User: The target is a CBS domain-containing protein from Nitrososphaeria, and the binder is a 93-residue minibinder.
Target sequence: MASKKSTTIGEIMSERLETVDESSTAQQAAKKLRNSNVSSLLVVDGGGKYVGIITERDLVRRVCAKDVSSSKVIIQNIMSTPLITVDSSSLLREAANLMIRNKVRHLLVVGHNGPEGIITTGNFTNYLKQNVDMDEVNTAIIQSLLEEKEEEGMPPI
Starting binder sequence: SKKIYSEEFLEEIFEIARKLGKKNGIDPEDAELLAILAIAIDFDDEELEELAKELKISKKELKSKIKKGYKLVEKNPDLGIIVVALSDKDLEE

The predicted pose of the binder on its target:
Amino acid sequence: MASKKSTTIGEIMSERLETVDESSTAQQAAKKLRNSNVSSLLVVDGGGKYVGIITERDLVRRVCAKDVSSSKVIIQNIMSTPLITVDSSSLLREAANLMIRNKVRHLLVVGHNGPEGIITTGNFTNYLKQNVDMDEVNTAIIQSLLEEKEEEGMPPI
Amino acid sequence: SKKIYSEEFLEEIFEIARKLGKKNGIDPEDAELLAILAIAIDFDDEELEELAKELKISKKELKSKIKKGYKLVEKNPDLGIIVVALSDKDLEE
Repeated sequence: MASKKSTTIGEIMSERLETVDESSTAQQAAKKLRNSNVSSLLVVDGGGKYVGIITERDLVRRVCAKDVSSSKVIIQNIMSTPLITVDSSSLLREAANLMIRNKVRHLLVVGHNGPEGIITTGNFTNYLKQNVDMDEVNTAIIQSLLEEKEEEGMPPI
Repeated sequence: SKKIYSEEFLEEIFEIARKLGKKNGIDPEDAELLAILAIAIDFDDEELEELAKELKISKKELKSKIKKGYKLVEKNPDLGIIVVALSDKDLEE
């Protein structure tokens, strides 16, 4: 049977999971983000439970923009909460609606053995860009989705 | 006056939203609601106040537009993919 496969979030998620303790400073989190080449960290409590996510965006908005010392800010106080999970077999629209409903830009992706990755708004954007670049058929489909055969989105003249 | 977002950034997001909305049968006004929702997806109260000032509307009016955006996504969940992708400004060519 030939059928269109629906894309799952497991197919587009960021698979490297790095963690940080909730009592860590923002400076420690920033160093780990830089050194691990990831844009987000899972936050764990003293019992090893995942309690949130700390992101580069959180550091910009809640440390840098506030002009506070990163060595004096505890990530528990600035991390993204609540921690929302989604199954790796879930469809893109399910994850997108979960982000919108919960007002978050990232979800923890879980599977049979626990956490498998993190999906972010950037993963959605990258997915769309990759499909435009990867395949002439996919490119035509993406261009039709984005701007083909409509009145121009950019008025001439 | 105090600005959070460049006029160019807001204009670009609205144009992208209108293009994507048109392909999905969404009129320009509704596409603007999706763009506003995308920008504000995780905004706190201070950030909402500042966005309202940039859009030249009251905070109450902004919250009403956000609520209407939520309702659009509830009616058509595939619009949620558009909203989430728009929240990352790197979508443009």
The structures, and the effects read from them at the binding interface, are all computed predictions, not measurements. Take the starting binder as the baseline. The first design makes one replacement, K22→E in the binder's helix 1, turning a positive side chain negative. What happens?

Expert: Predicted binding is unchanged, so the baseline stays. K22 has no steady contact with the target, and neither does E22, although the modelled pose shifts. The charge reversal probably matters little because this side chain isn't engaged.

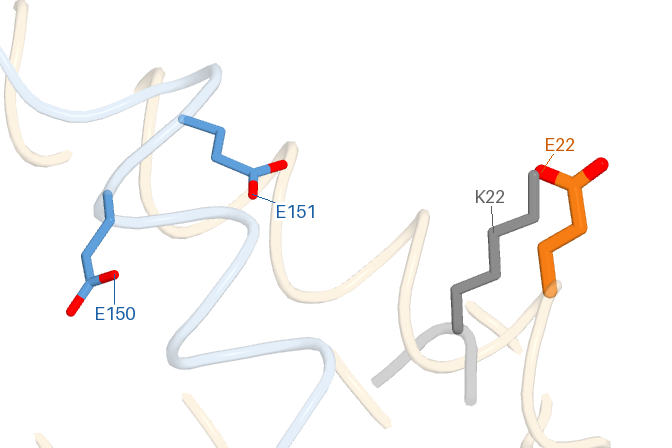
K22→E on the binder, with the old side chain in gray, the new one in orange and target residues E150 and E151 in blue. Throughout, dashed lines are the polar contacts of just the one model drawn; the text follows the consensus of the predictions, so the two can differ.

User: The next design carries three replacements: L37→F in helix 2, D42→Q in the loop after it, and I81→V in helix 5. How does the trio do?

Expert: It underperforms the baseline in silico and is dropped. In the baseline, D42 forms salt bridges with target R57, R61 and R105, and its backbone hydrogen-bonds to R61. Q42 keeps only a hydrogen bond to R57 and packing against K103 and R105. A likely reason for the loss is that neutral glutamine can't pair with this cluster of positive charge. The other two hold up better: F37 packs on target I100, which L37 only grazes, and V81 still packs on L92 and R93 and adds F124. But I39 and I41 also lose contacts with R105, and the three changes can't be separated.

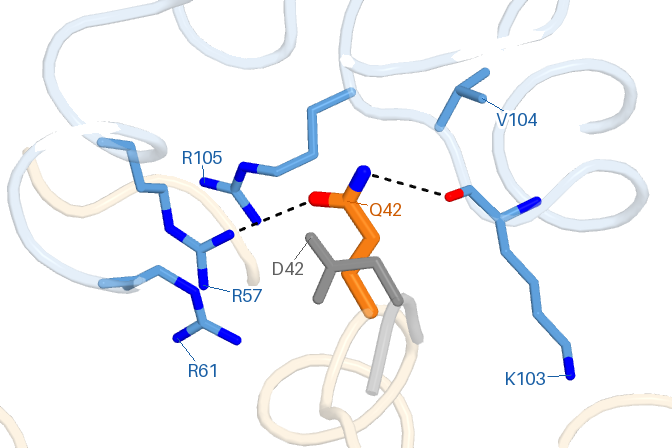
D42→Q on the binder, with target residues R57, R61, K103, V104 and R105.

User: Now K23→E in helix 1, Y70→T in helix 4 and V84→R in helix 5, again on the starting binder. Better or worse?

Expert: Worse: a predicted loss, and the baseline remains. V84 sits against target A96, M99, I100, T121 and F124. R84 still touches all five and adds a hydrogen bond to the backbone of V104, so a count of contacts would miss the problem. One plausible cost is placing a charge in a largely nonpolar pocket. T70 is also too small to keep Y70's packing on I100, while residue 23 has no steady contact in either form. Which replacement does the damage is unresolved.

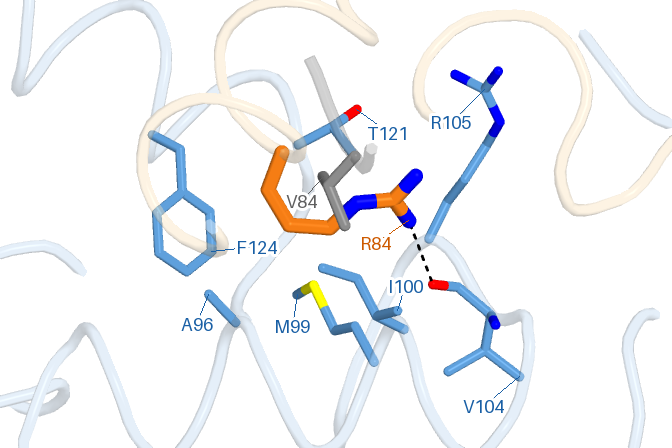
V84→R on the binder, with target residues A96, M99, I100, V104, R105, T121 and F124.

User: What about L91→Y alone, in the loop near the binder's C-terminal end?

Expert: No real change in predicted binding, and the baseline is kept. L91 makes only marginal contact with target T125 and K129, and Y91 settles on nothing. As the pose shifts, D88 gains hydrogen bonds to T125 and to the backbone of G122. The contacts don't explain why those bring no gain.

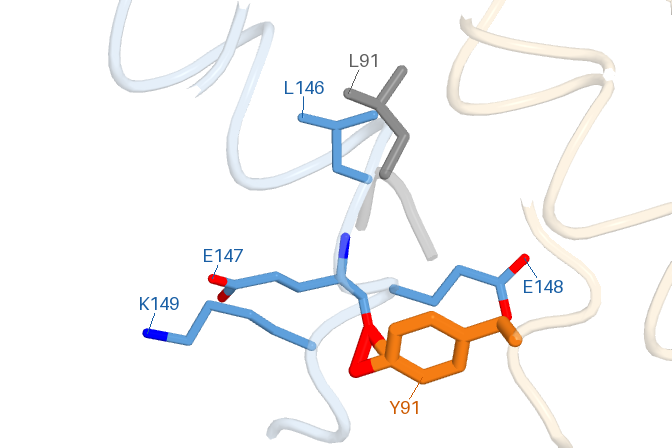
L91→Y, with the old binder laid onto the new pose and target residues L146, E147, E148 and K149 drawn.

User: Back to helix 1: K22→N, which removes the charge instead of reversing it.

Expert: Predicted binding again holds level, and the baseline stands. Like K22, N22 has no steady contact with the target. Elsewhere, I82 begins to pack on target I141, without a visible benefit. Glutamate and asparagine are both tolerated here, which fits a position outside the working interface.

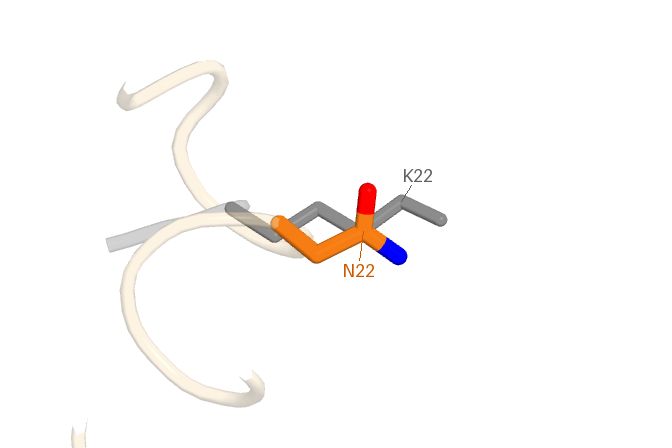
K22→N, with the old binder laid onto the new pose and no target residue close enough to be drawn.

User: A bolder design: K19→F in helix 1, D78→W in helix 5 and L91→N in the C-terminal loop. Does it move the prediction?

Expert: It performs about the same as the baseline, which isn't replaced. The main contact change is at 78. D78 forms a salt bridge with target R93; W78 gives that up and packs on R93, A140 and I141. The broad aromatic surface may make up for the lost charge pair, though the grouped changes prevent a firm reading. Neither F19 nor N91 finds a steady contact. N24 and L79 gain packing on I141, while D90 loses its backbone hydrogen bond to K129.

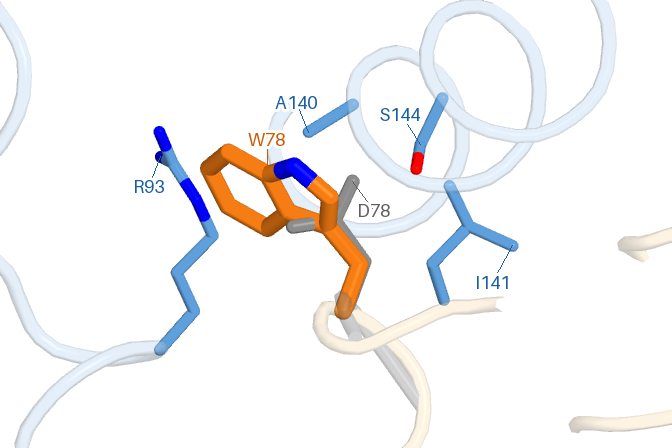
D78→W, with the old binder laid onto the new pose and target residues R93, A140, I141 and S144 drawn.

User: Next, I39→M in helix 2, D42→N in the following loop and P77→E in helix 5. Asparagine is nearly the size of aspartate, so is it a fair substitute?

Expert: The design as a whole shows a predicted loss, so the baseline holds. N42 matches aspartate in size but not in charge: the salt bridges to target R57, R61 and R105 disappear, leaving a hydrogen bond to R57 and packing on R105. That missing charge is a reasonable suspect, but not the only one. M39 loses the backbone hydrogen bond to R105, and D78 no longer pairs with R93. E77 keeps its backbone hydrogen bond to N97 and packs there too.

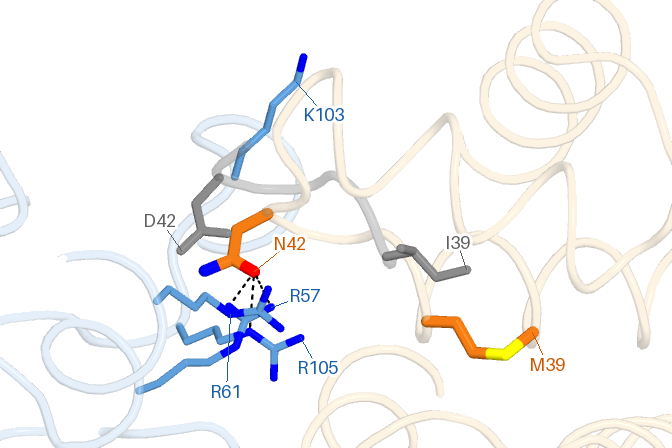
D42→N and I39→M on the binder, with target residues R57, R61, K103 and R105.

User: Next door to D42, take F43→V, trading an aromatic ring for a small aliphatic side chain.

Expert: Predicted binding is essentially unchanged, and the baseline stays in place. F43 only grazes target R57 and R61, and V43 has no steady contact, so little is lost at the site itself. Other contacts are exchanged: D88 gains hydrogen bonds to T121, T125 and the backbone of G122, while I39 and D90 lose backbone hydrogen bonds to R105 and K129.

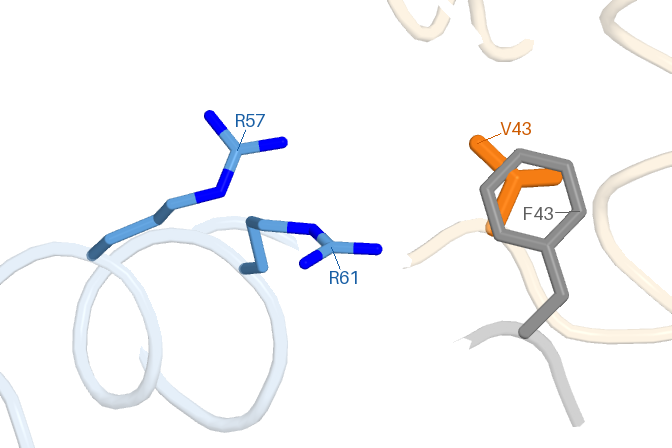
F43→V on the binder, with target residues R57 and R61.

User: And K19→R, a swap of one positive side chain for another in helix 1?

Expert: This one is also level with the baseline, which is retained. Neither K19 nor R19 makes a steady contact with the target, and the charge is the same, so a flat result is unsurprising.

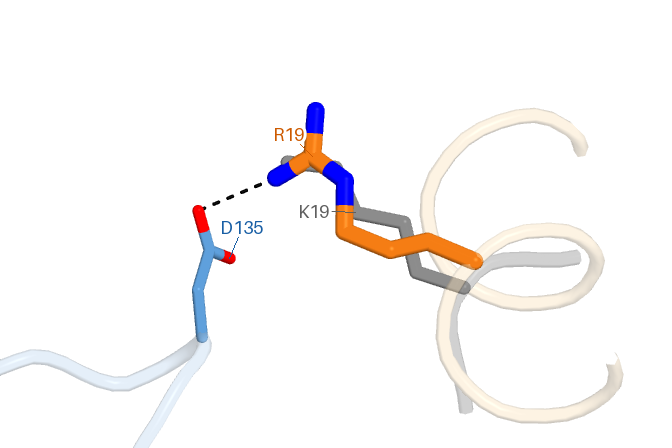
K19→R, with the old binder laid onto the new pose and target residue D135 drawn.

User: Now a more hydrophobic set: D42→F in the loop, with G80→V and I81→M in helix 5.

Expert: Predicted binding falls sharply, and the baseline is unchanged. F42 packs on target K103, V104, R105 and T121, but every salt bridge made by D42 is gone. An uncharged ring probably can't replace an acid beside several basic residues. V80 does gain packing on A96, N97 and I100, while M81 keeps L92, loses R93 and picks up F124. Backbone hydrogen bonds from I39 to R105 and from P77 to N97 vanish too, so the large loss belongs to the set, not to residue 42 alone.

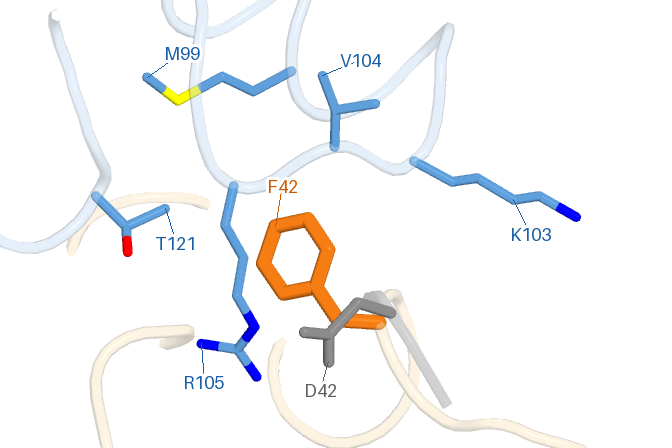
D42→F, with the old binder laid onto the new pose and target residues M99, K103, V104, R105 and T121 drawn.

User: What does trimming I13→V in helix 1 do?

Expert: Nothing appreciable: predicted binding is unchanged and the baseline carries on. Both side chains lack a steady target contact, and they differ only slightly in size. D88 gains a hydrogen bond to the backbone of G122 as the pose shifts.

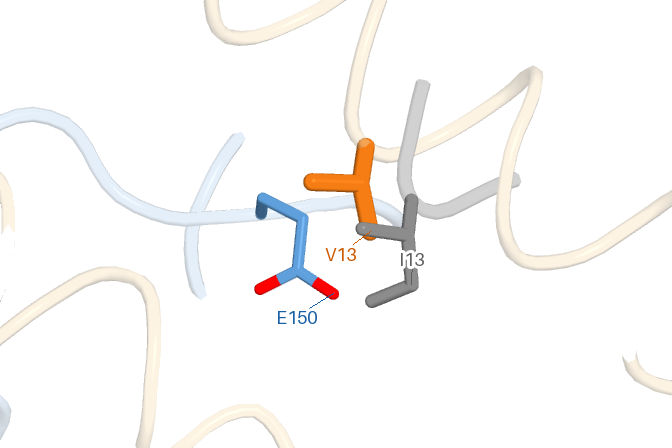
I13→V on the binder, with target residue E150.

User: Three more together: I41→H in the loop before D42, Y70→K in helix 4 and K89→I in the C-terminal loop.

Expert: This design outperforms the baseline in silico and becomes the new baseline, carrying H41, K70 and I89 forward. I41 packs on target I100 and R105; H41 packs on K103 and R105 and hydrogen-bonds to the backbone of V104. K70 still packs on I100 as Y70 did, perhaps through the long carbon portion of its side chain. I89 just reaches T125, where K89 had no steady contact. D42 keeps its salt bridges and adds packing on K103. The gain can't be assigned to any one of the three.

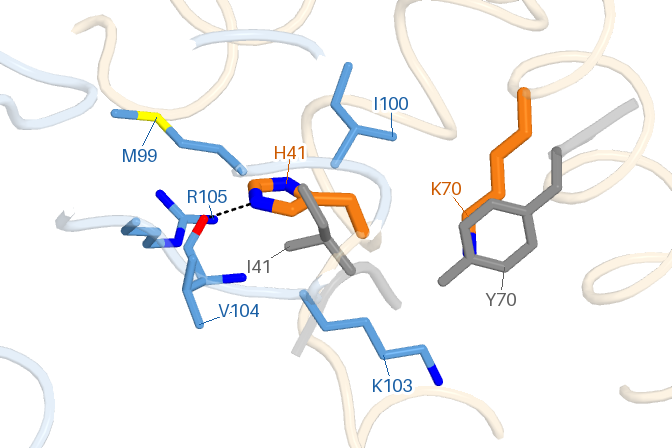
I41→H and Y70→K on the binder, with target residues M99, I100, K103, V104 and R105.

User: On that new baseline, try K19→L, making the helix 1 position hydrophobic.

Expert: Predicted binding stays where it was, so K19 is kept. In this baseline K19 packs on target I141; L19 packs on V137 instead. One modest contact seems to be exchanged for another.

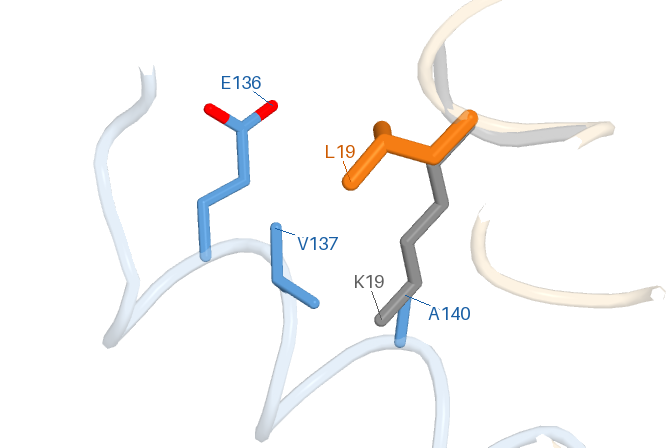
K19→L, with the old binder laid onto the new pose and target residues E136, V137 and A140 drawn.

User: Return to position 41 and replace the histidine: H41→L, with K70 and I89 left in place.

Expert: There is a further predicted gain, and L41 joins K70 and I89 in the baseline. The histidine's packing on target K103 and R105 and its hydrogen bond to the V104 backbone are given up, and L41 packs on I100. Since this is the only replacement, the gain can be credited to it in this setting. A nonpolar side chain probably suits I100 better. I16 also begins to pack on I141.

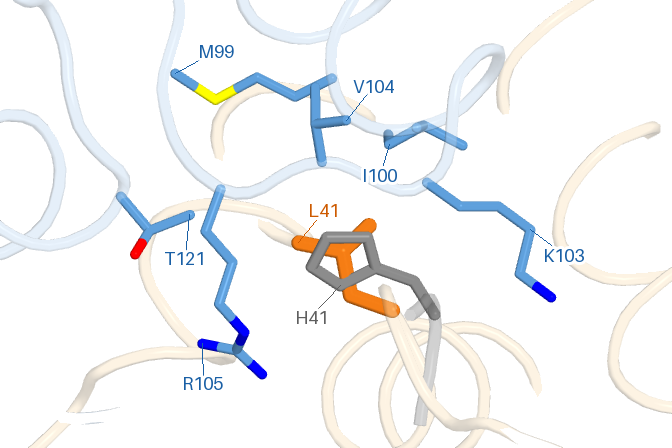
H41→L on the binder, with target residues M99, I100, K103, V104, R105 and T121.

User: With L41, K70 and I89 in place, consider L20→Y in helix 1 together with A85→N and S87→Y in helix 5.

Expert: The result is a large predicted loss, and the baseline is kept. A85 packs on target F124 and L128 and makes a backbone hydrogen bond to T125; N85 bonds to T125 but loses F124. S87's backbone hydrogen bond to R105 gives way to Y87 packing on R105 and bonding to R57. Y20 leaves I141 for M134 and V137. Bulkier or more polar side chains may fit poorly at these close contacts, but the trio doesn't show which one matters most.

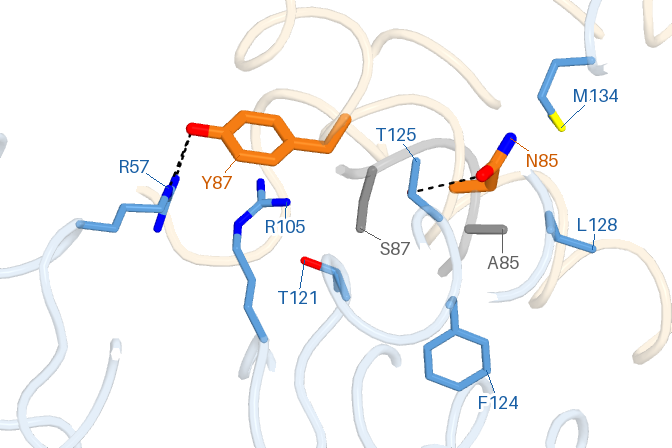
A85→N and S87→Y on the binder, with target residues R57, R105, T121, F124, T125, L128 and M134.

User: Which design is best overall, then?

Expert: The one carrying I41→L, Y70→K and K89→I relative to the start. Its predicted binding is far better than the starting binder's.
Final binder sequence: SKKIYSEEFLEEIFEIARKLGKKNGIDPEDAELLAILAIALDFDDEELEELAKELKISKKELKSKIKKGKKLVEKNPDLGIIVVALSDIDLEE

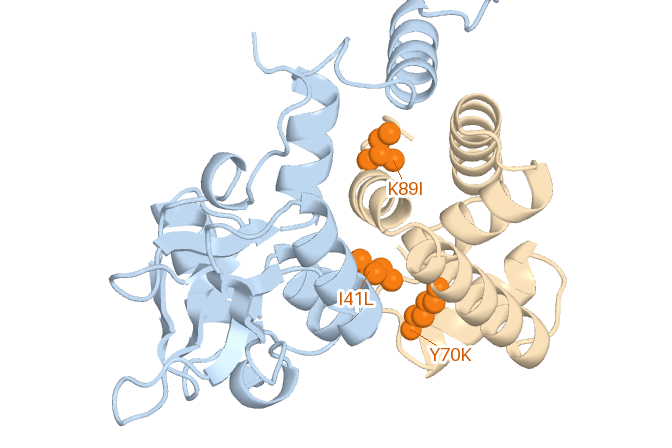
The whole final complex, with the target in pale blue, the binder in pale orange and the side chains that differ from the start as orange spheres.

User: What does this target want from a binder?

Expert: The predictions favor three things.

First, an acid facing the target's basic cluster. D42 pairs with R57, R61 and R105, and each design that replaces it, with Q, N or F, is predicted to bind less well, though always alongside other changes. E46 with K66, E47 with R61 and D78 with R93 extend the pattern. The first two are untested, and D78 may be replaceable, since W78 appears in a design that holds level.

Second, nonpolar side chains around target I100 and F124. L41 beats H41 in a direct comparison, but L41 was never compared with the original I41 on its own. V84 fills the pocket lined by A96, M99, I100, T121 and F124, and I81 packs on L92, R93 and F124; replacements at both appear only in weaker designs, always in company. At 70, lysine keeps the I100 contact and threonine largely loses it, which favors a long side chain, again from grouped changes.

Third, small residues where helix 5 runs close to the target. A85 and S87 make backbone hydrogen bonds to T125 and R105, and enlarging both, along with L20→Y, accompanies a large predicted loss.

Avoid giving up the acid at 42, putting a charge at 84 or crowding 85 and 87. Positions 13, 19, 22, 43 and 91 tolerate the changes tried, so they offer freedom but little predicted gain. New contacts alone are a poor guide: several designs gain them without any predicted improvement.